A leucine in a loop just past the end of a helix marked the site on this target, a PRD domain from Eubacteriales, and three side chains of the starting nanobody gathered around it. All structures and binding effects described here were computed, not measured.

Target: MNEMETLYERLAILEQGGLITPHVSEQVKKIIGLVFERKERPDMEKLEMFTTHIAMAIQRILNGERENPLDDAVLAGLREEAVYPDAERFAQNIYEHTDIEFPEVEKGYLVVHLCNLFS

Starting nanobody: QLQLVESGGGLVQAGGSLRLSCTASGSIYPSGWFRQGPGKEREFVAVITAKGDSTYYVDSVKGRFTISRDNAKNTLYLQMNSLKSEDTAVYYCAAADTVKKIKIYWGKGTRVTVSS

The two are predicted to dock like this:
Amino acid sequence: MNEMETLYERLAILEQGGLITPHVSEQVKKIIGLVFERKERPDMEKLEMFTTHIAMAIQRILNGERENPLDDAVLAGLREEAVYPDAERFAQNIYEHTDIEFPEVEKGYLVVHLCNLFS
Amino acid sequence: QLQLVESGGGLVQAGGSLRLSCTASGSIYPSGWFRQGPGKEREFVAVITAKGDSTYYVDSVKGRFTISRDNAKNTLYLQMNSLKSEDTAVYYCAAADTVKKIKIYWGKGTRVTVSS
Repeated sequence: MNEMETLYERLAILEQGGLITPHVSEQVKKIIGLVFERKERPDMEKLEMFTTHIAMAIQRILNGERENPLDDAVLAGLREEAVYPDAERFAQNIYEHTDIEFPEVEKGYLVVHLCNLFS
Repeated sequence: QLQLVESGGGLVQAGGSLRLSCTASGSIYPSGWFRQGPGKEREFVAVITAKGDSTYYVDSVKGRFTISRDNAKNTLYLQMNSLKSEDTAVYYCAAADTVKKIKIYWGKGTRVTVSS
């Protein structure tokens, strides 16, 4: 079973458990597709972790839920990560290829997760 | 009125065990456990399908935690073994609506504190 199919099976379990809707599952599949278009692929453990984080983030956005803002010191440190420019560019691709309107606090968490994914 | 009630949290030493329970009423059924540590984003821990035939766990708890359900009681369980200080969090039960399937419902949470 290839890596993409494994991630799809994880999404299916979340969906069958009712934790994400079919719409969220479809949006996350688009994001997975963008990851797989990259030359350099993150390891599978990071991909599974990212996939679950982004699925739940999108679901809480659509539920109208809010997370606490990231600490300013965390945000400042994030900007110094070697992968930060790549993570920020990839976040822009996510905004452009999904129908999800990320609140500012969620954009911060997304970039954190992308830095972890690409590191 | 839709309600989720978590129980089973408490103070435990590292290496110990706890069993969490979540009972739902109305048209919702519990299927997932999440947790939120101090100053952290609420994170996924485990999910089980409505039939109970498939599970998925975050890597940090694989082999230590077991999710299960008793559909006759509409109750979800999380058996937590070999607890570590990093497992300290408020644990939330997440439930789906069998009718609407649009929104996820959360309990009030049960606190787990793991002391070293």

Numbering runs sequentially along each chain, not by an antibody scheme. That leucine, target Leu19, met binder Phe34, Val47 and Ile104. Binder Tyr56 lay against Arg10 and Ile13 on the target helix, and binder Glu41 paired with target Arg60.

## Mutant 1: position 56

Y56D was predicted to stabilize the complex, and it became the working design. The tyrosine had touched target Arg10 and Ile13 and hydrogen-bonded to Thr52. Aspartate kept only Arg10 but formed a salt bridge with it. The charge pairing, or relief from a bulky ring, presumably outweighed the lost contacts.

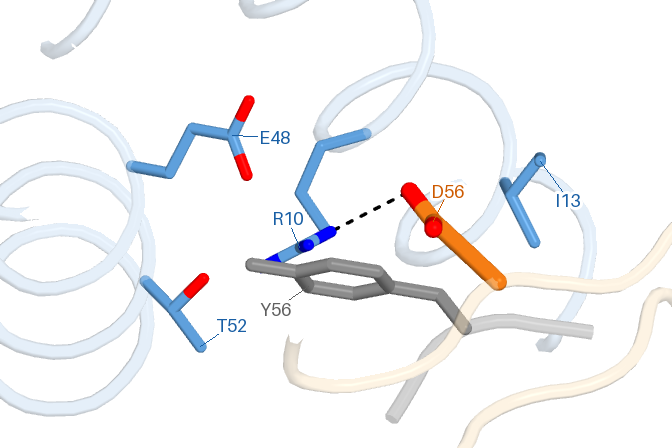
Y56D, with the old side chain gray, the new one orange, and target Arg10, Ile13, Glu48 and Thr52 blue. Each close-up shows one of several predicted models, with close polar atoms joined by dashes; the description keeps to bonds found in a majority of the models.

## Mutant 2: positions 32, 48, 56 and 102

Together, G32A, I48V, D56K and I102L were predicted to be highly detrimental to binding. The nanobody could not be placed reliably. Lysine would have faced target Arg10 with a like charge, a plausible cause that cannot be separated from the other mutations.

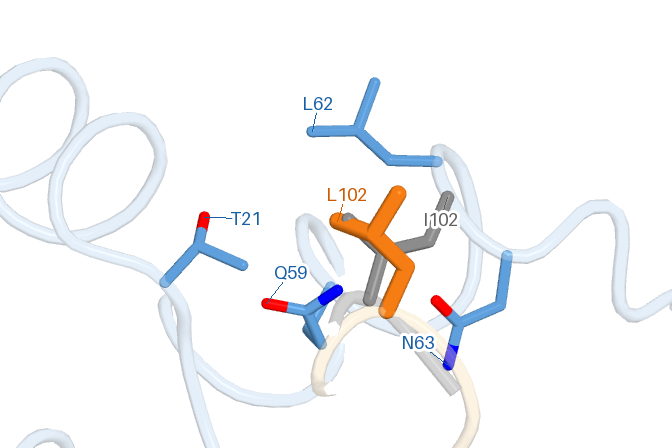
I102L beside target Thr21, Gln59, Leu62 and Asn63.

## Mutant 3: position 50

A50W shifted modelled binding sharply for the worse. Alanine's backbone had hydrogen-bonded to that of target Gln16, whereas tryptophan bonded to and leaned on Gly17. Binder Ser31 and Ala94 both lost target Leu19, suggesting that the large ring disturbed the fit in this setting.

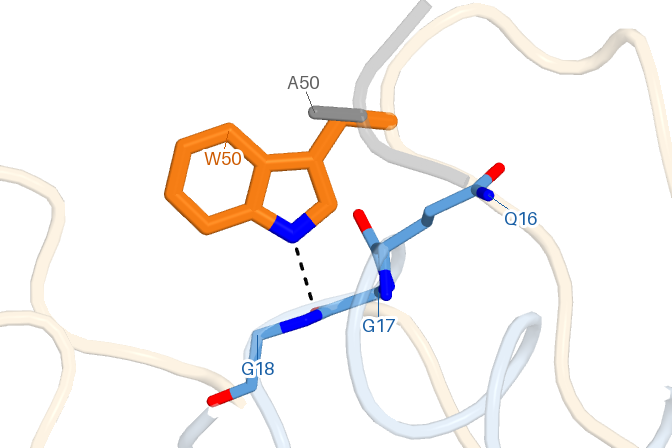
A50W beside target Gln16, Gly17 and Gly18.

## Mutant 4: position 31

With S31V, computed binding fell far below the working design, and no dependable complex emerged. Serine had touched target Gly17 and Leu19 and hydrogen-bonded to the Gly17 backbone. Branched valine was probably too bulky for so close an approach.

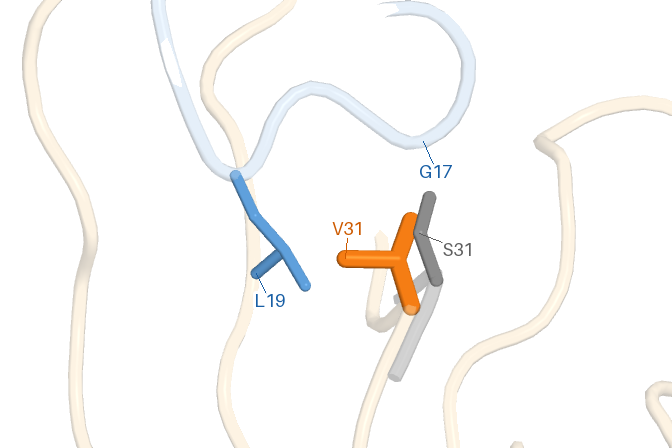
S31V beside target Gly17 and Leu19.

## Mutant 5: positions 54, 56, 94 and 104

S54M, D56E, A94V and I104N greatly destabilized the predicted complex. Each position kept its partners, and binder Asn104 even added a hydrogen bond to the backbone of target Leu19. The longer glutamate still bridged to target Arg10 but also approached Glu48, so repulsion may have contributed.

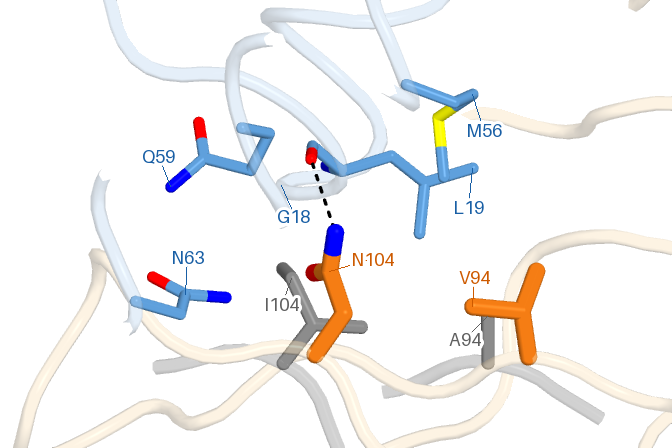
I104N and A94V near target Leu19, Met56 and Gln59.

## Mutant 6: position 56

D56L was predicted to benefit binding and was carried forward. Leucine gave up the salt bridge but spread across target Arg10, Ile13 and Leu14, while binder Glu41 gained contacts with target His53 and Tyr109. Arginine has a long nonpolar stem, and covering it along with its aliphatic neighbours was apparently worth more than pairing its charge.

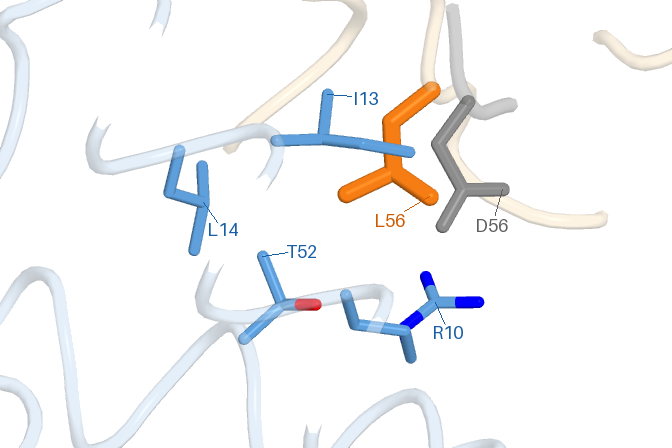
D56L among target Arg10, Ile13, Leu14 and Thr52.

## Mutant 7: position 29

Placed in the working design, Y29N shifted predicted binding unfavorably. Tyrosine had only grazed target Gly17 and Gly18, and the shorter asparagine found no lasting partner. The cost may have been indirect, since binder Thr49 lost target Ile13 and binder Glu41 lost its bond to target His53.

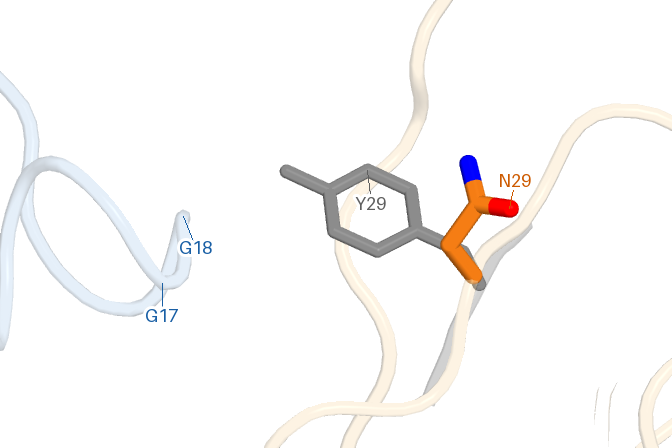
Y29N near target Gly17 and Gly18.

## Mutant 8: positions 31, 50, 96 and 99

S31G, A50W, A96R and V99S raised computed binding, and all four were kept. Glycine gave up serine's hydrogen bond to target Gly17, arginine lay on target Gly18 as alanine had, and position 99 stayed unengaged. Binder Phe44 gained target Leu14 and Leu19.

This time binder Trp50 preserved the backbone bond to target Gln16. Perhaps glycine made room for a mutation that had been damaging alone, though no mutant isolated that pairing.

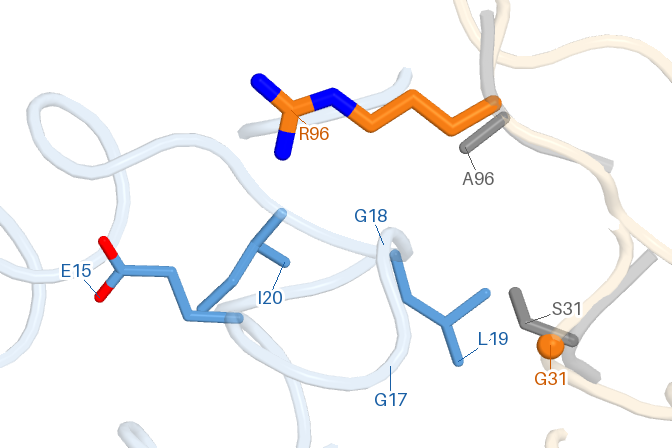
A96R and S31G near target Gly17, Gly18 and Leu19.

## Mutant 9: position 56

L56A destabilized the modelled complex. Alanine still reached target Arg10 but fell short of Ile13 and Leu14, which argues that leucine's value lay in covering those side chains.

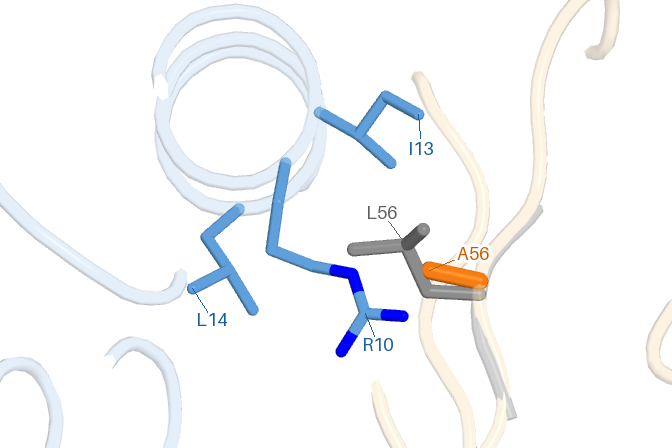
L56A beside target Arg10, Ile13 and Leu14.

## Mutant 10: position 102

I102M was predicted to be about neutral for binding and was not kept. Methionine rested on target Thr21 as isoleucine had, and losing a backbone hydrogen bond to target Gln59 seemed to matter little.

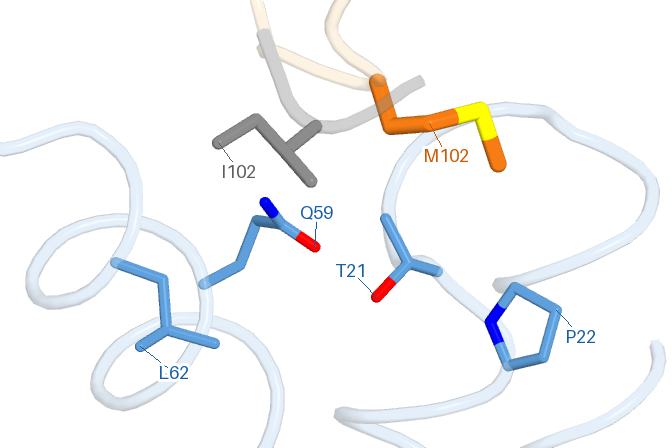
I102M near target Thr21, Pro22, Gln59 and Leu62.

## Mutant 11: positions 31, 56 and 104

G31S, L56E and I104R moved expected binding unfavorably. Serine recovered its bond to target Gly17, and glutamate bridged to target Arg10 but lost Leu14. Arginine merely brushed target Leu19 and Gln59, where isoleucine had packed, and binder Trp50 lost its backbone bond. The polar gains apparently could not cover these losses.

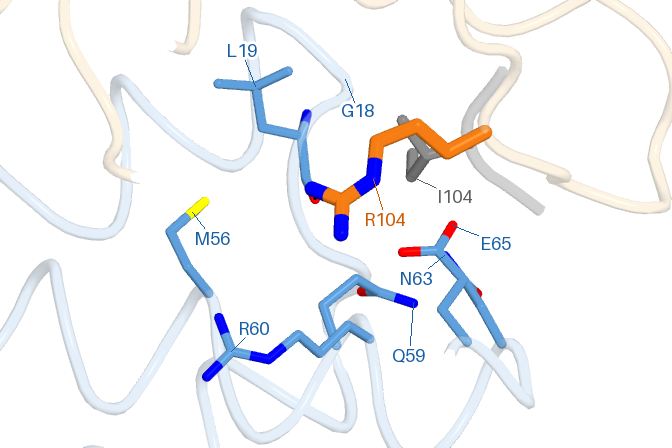
I104R near target Leu19, Met56, Gln59 and Arg60.

## Mutant 12: position 56

With L56S, predicted binding dropped steeply. Serine hydrogen-bonded to target Arg10 and touched Ile13 but left Leu14. Binder Phe44 also lost target Leu19, and binder Glu41 and Arg42 lost target Glu67. That wider loosening may explain why serine cost more than alanine.

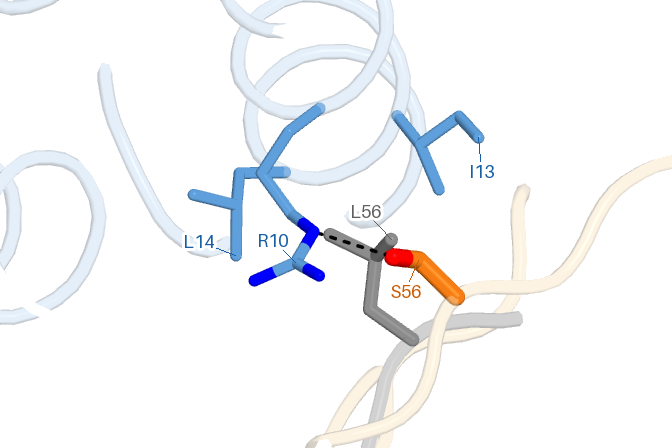
L56S beside target Arg10, Ile13 and Leu14.

## Mutant 13: positions 49, 54 and 56

T49D, S54D and L56F were predicted to destabilize the complex severely, leaving no trustworthy arrangement to inspect. All three original residues had touched target Ile13. Crowding two carboxylates and a rigid ring around that nonpolar side chain was probably costly.

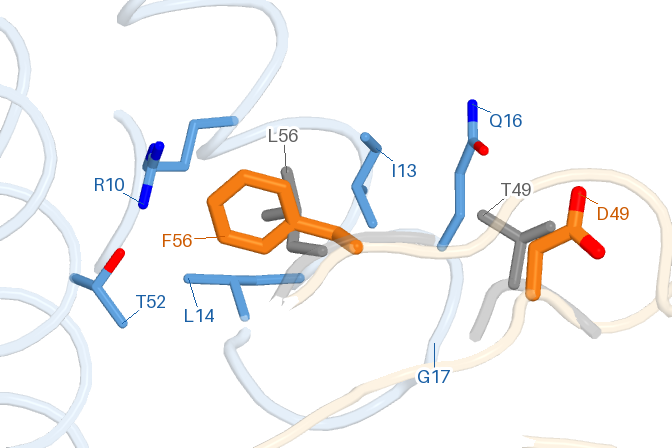
L56F and T49D near target Arg10, Ile13, Leu14 and Gln16.

## Mutant 14: positions 30, 51 and 102

P30G, K51N and I102T were predicted to be beneficial and entered the working design. Threonine loosened the hold on target Thr21 and Gln59, and position 51 remained without a steady partner. Although the new glycine only skimmed the target, binder Tyr29 settled onto target Gln16 and Gly18, and binder Gly31 bonded backbone to backbone with target Gly17. Removing the proline may have freed the loop to do this, but it was never tested alone.

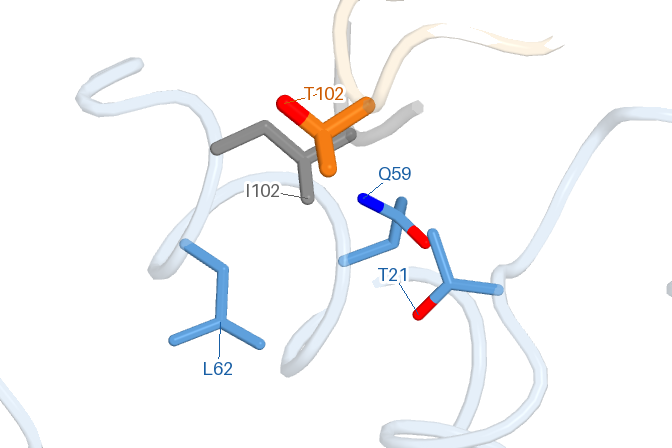
I102T near target Thr21, Gln59 and Leu62.

## Mutant 15: position 55

T55L shifted modelled binding for the worse. Both residues made only glancing contact with target Ile13, so the contacts do not explain the loss.

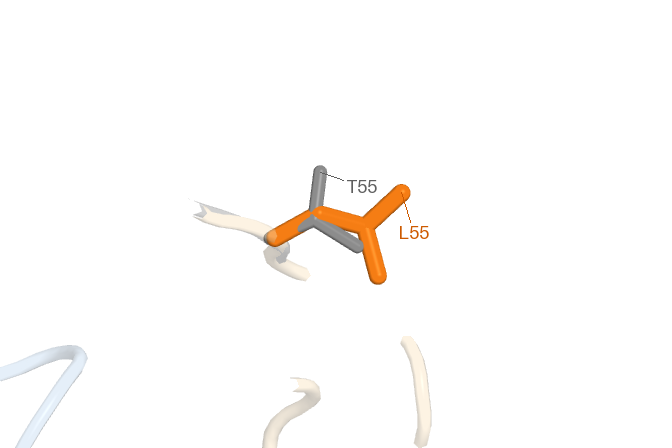
T55L, with no target residue near enough to draw.

## Mutant 16: positions 31, 49, 56 and 97

G31A, T49S, L56Y and D97I sent computed binding far down, with no credible placement of the nanobody. A methyl added beside target Gly17, or the ring restored beside target Ile13, could have crowded the interface, but neither can be singled out.

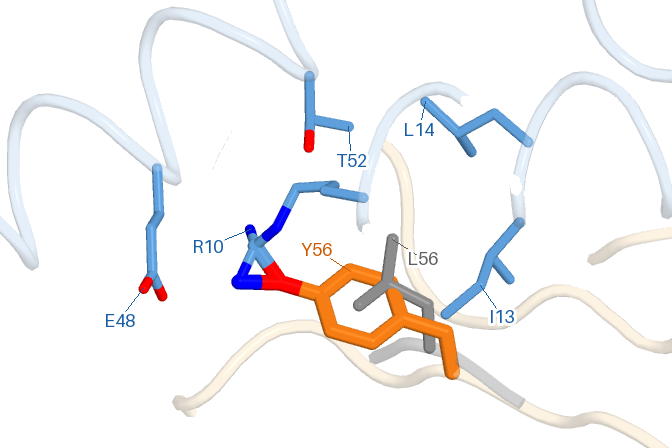
L56Y among target Arg10, Ile13, Leu14, Glu48 and Thr52.

## Mutant 17: position 54

S54M left the predicted complex about as stable as before, and serine stayed. Both side chains lay against target Ile13, and methionine's extra length found no new partner.

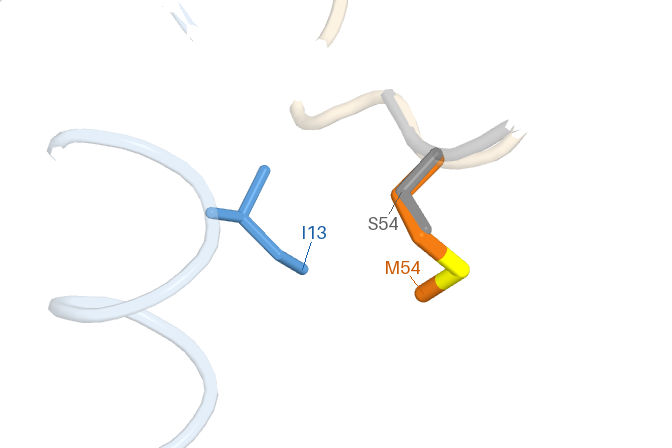
S54M beside target Ile13.

## Mutant 18: positions 47, 54, 56 and 96

V47L, S54D, L56Y and R96A were predicted to harm binding greatly, and the docking became uncertain. Binder Val47 had touched target Gly17 and Leu19, and binder Arg96 had by then bonded to the backbone of target Gly18. With a charge and a ring also introduced beside target Ile13, the grip on both loop and helix may have suffered.

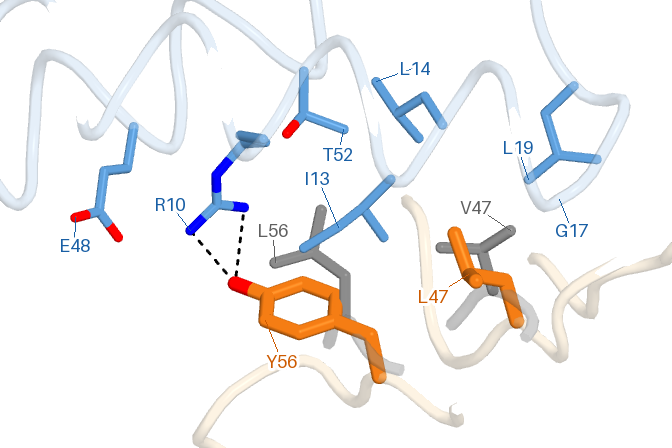
V47L and L56Y near target Arg10, Ile13, Leu14, Gly17 and Leu19.

## The final design and the target's preferences

Mutant 14 was the best overall, with predicted binding far better than the start and a confidently modelled interface. It carried P30G, S31G, A50W, K51N, Y56L, A96R, V99S and I102T.

Final nanobody: QLQLVESGGGLVQAGGSLRLSCTASGSIYGGGWFRQGPGKEREFVAVITWNGDSTLYVDSVKGRFTISRDNAKNTLYLQMNSLKSEDTAVYYCAARDTSKKTKIYWGKGTRVTVSS

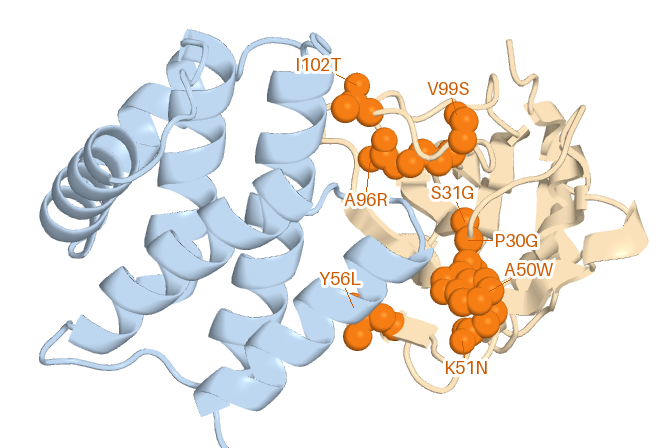
The final complex, with the target pale blue, the binder pale orange and the side chains that differ from the start as orange spheres.

The predictions most clearly favored a medium-sized aliphatic side chain at binder position 56, covering target Arg10, Ile13 and Leu14. Leucine beat aspartate, which beat tyrosine, and trimming leucine to alanine or serine lost ground. Along target Gln16 to Gly18, they favored a close backbone fit, with binder glycines at 30 and 31 and packing from Tyr29, Trp50 and Arg96. Of these, only Tyr29 was supported by a single mutation, and Trp50 depended on its setting.

Nonpolar binder Phe34, Phe44, Val47 and Ile104 surrounded target Leu19. Binder Glu41 paired with target Arg60, and binder Trp106 hydrogen-bonded to target Glu65, though neither was varied. Binder positions 54 and 102 tolerated methionine. The predictions disfavored valine at 31 and leucine at 55 and, on the weaker evidence of combined mutations, acids at 49 and 54 and polar replacements for Ile104.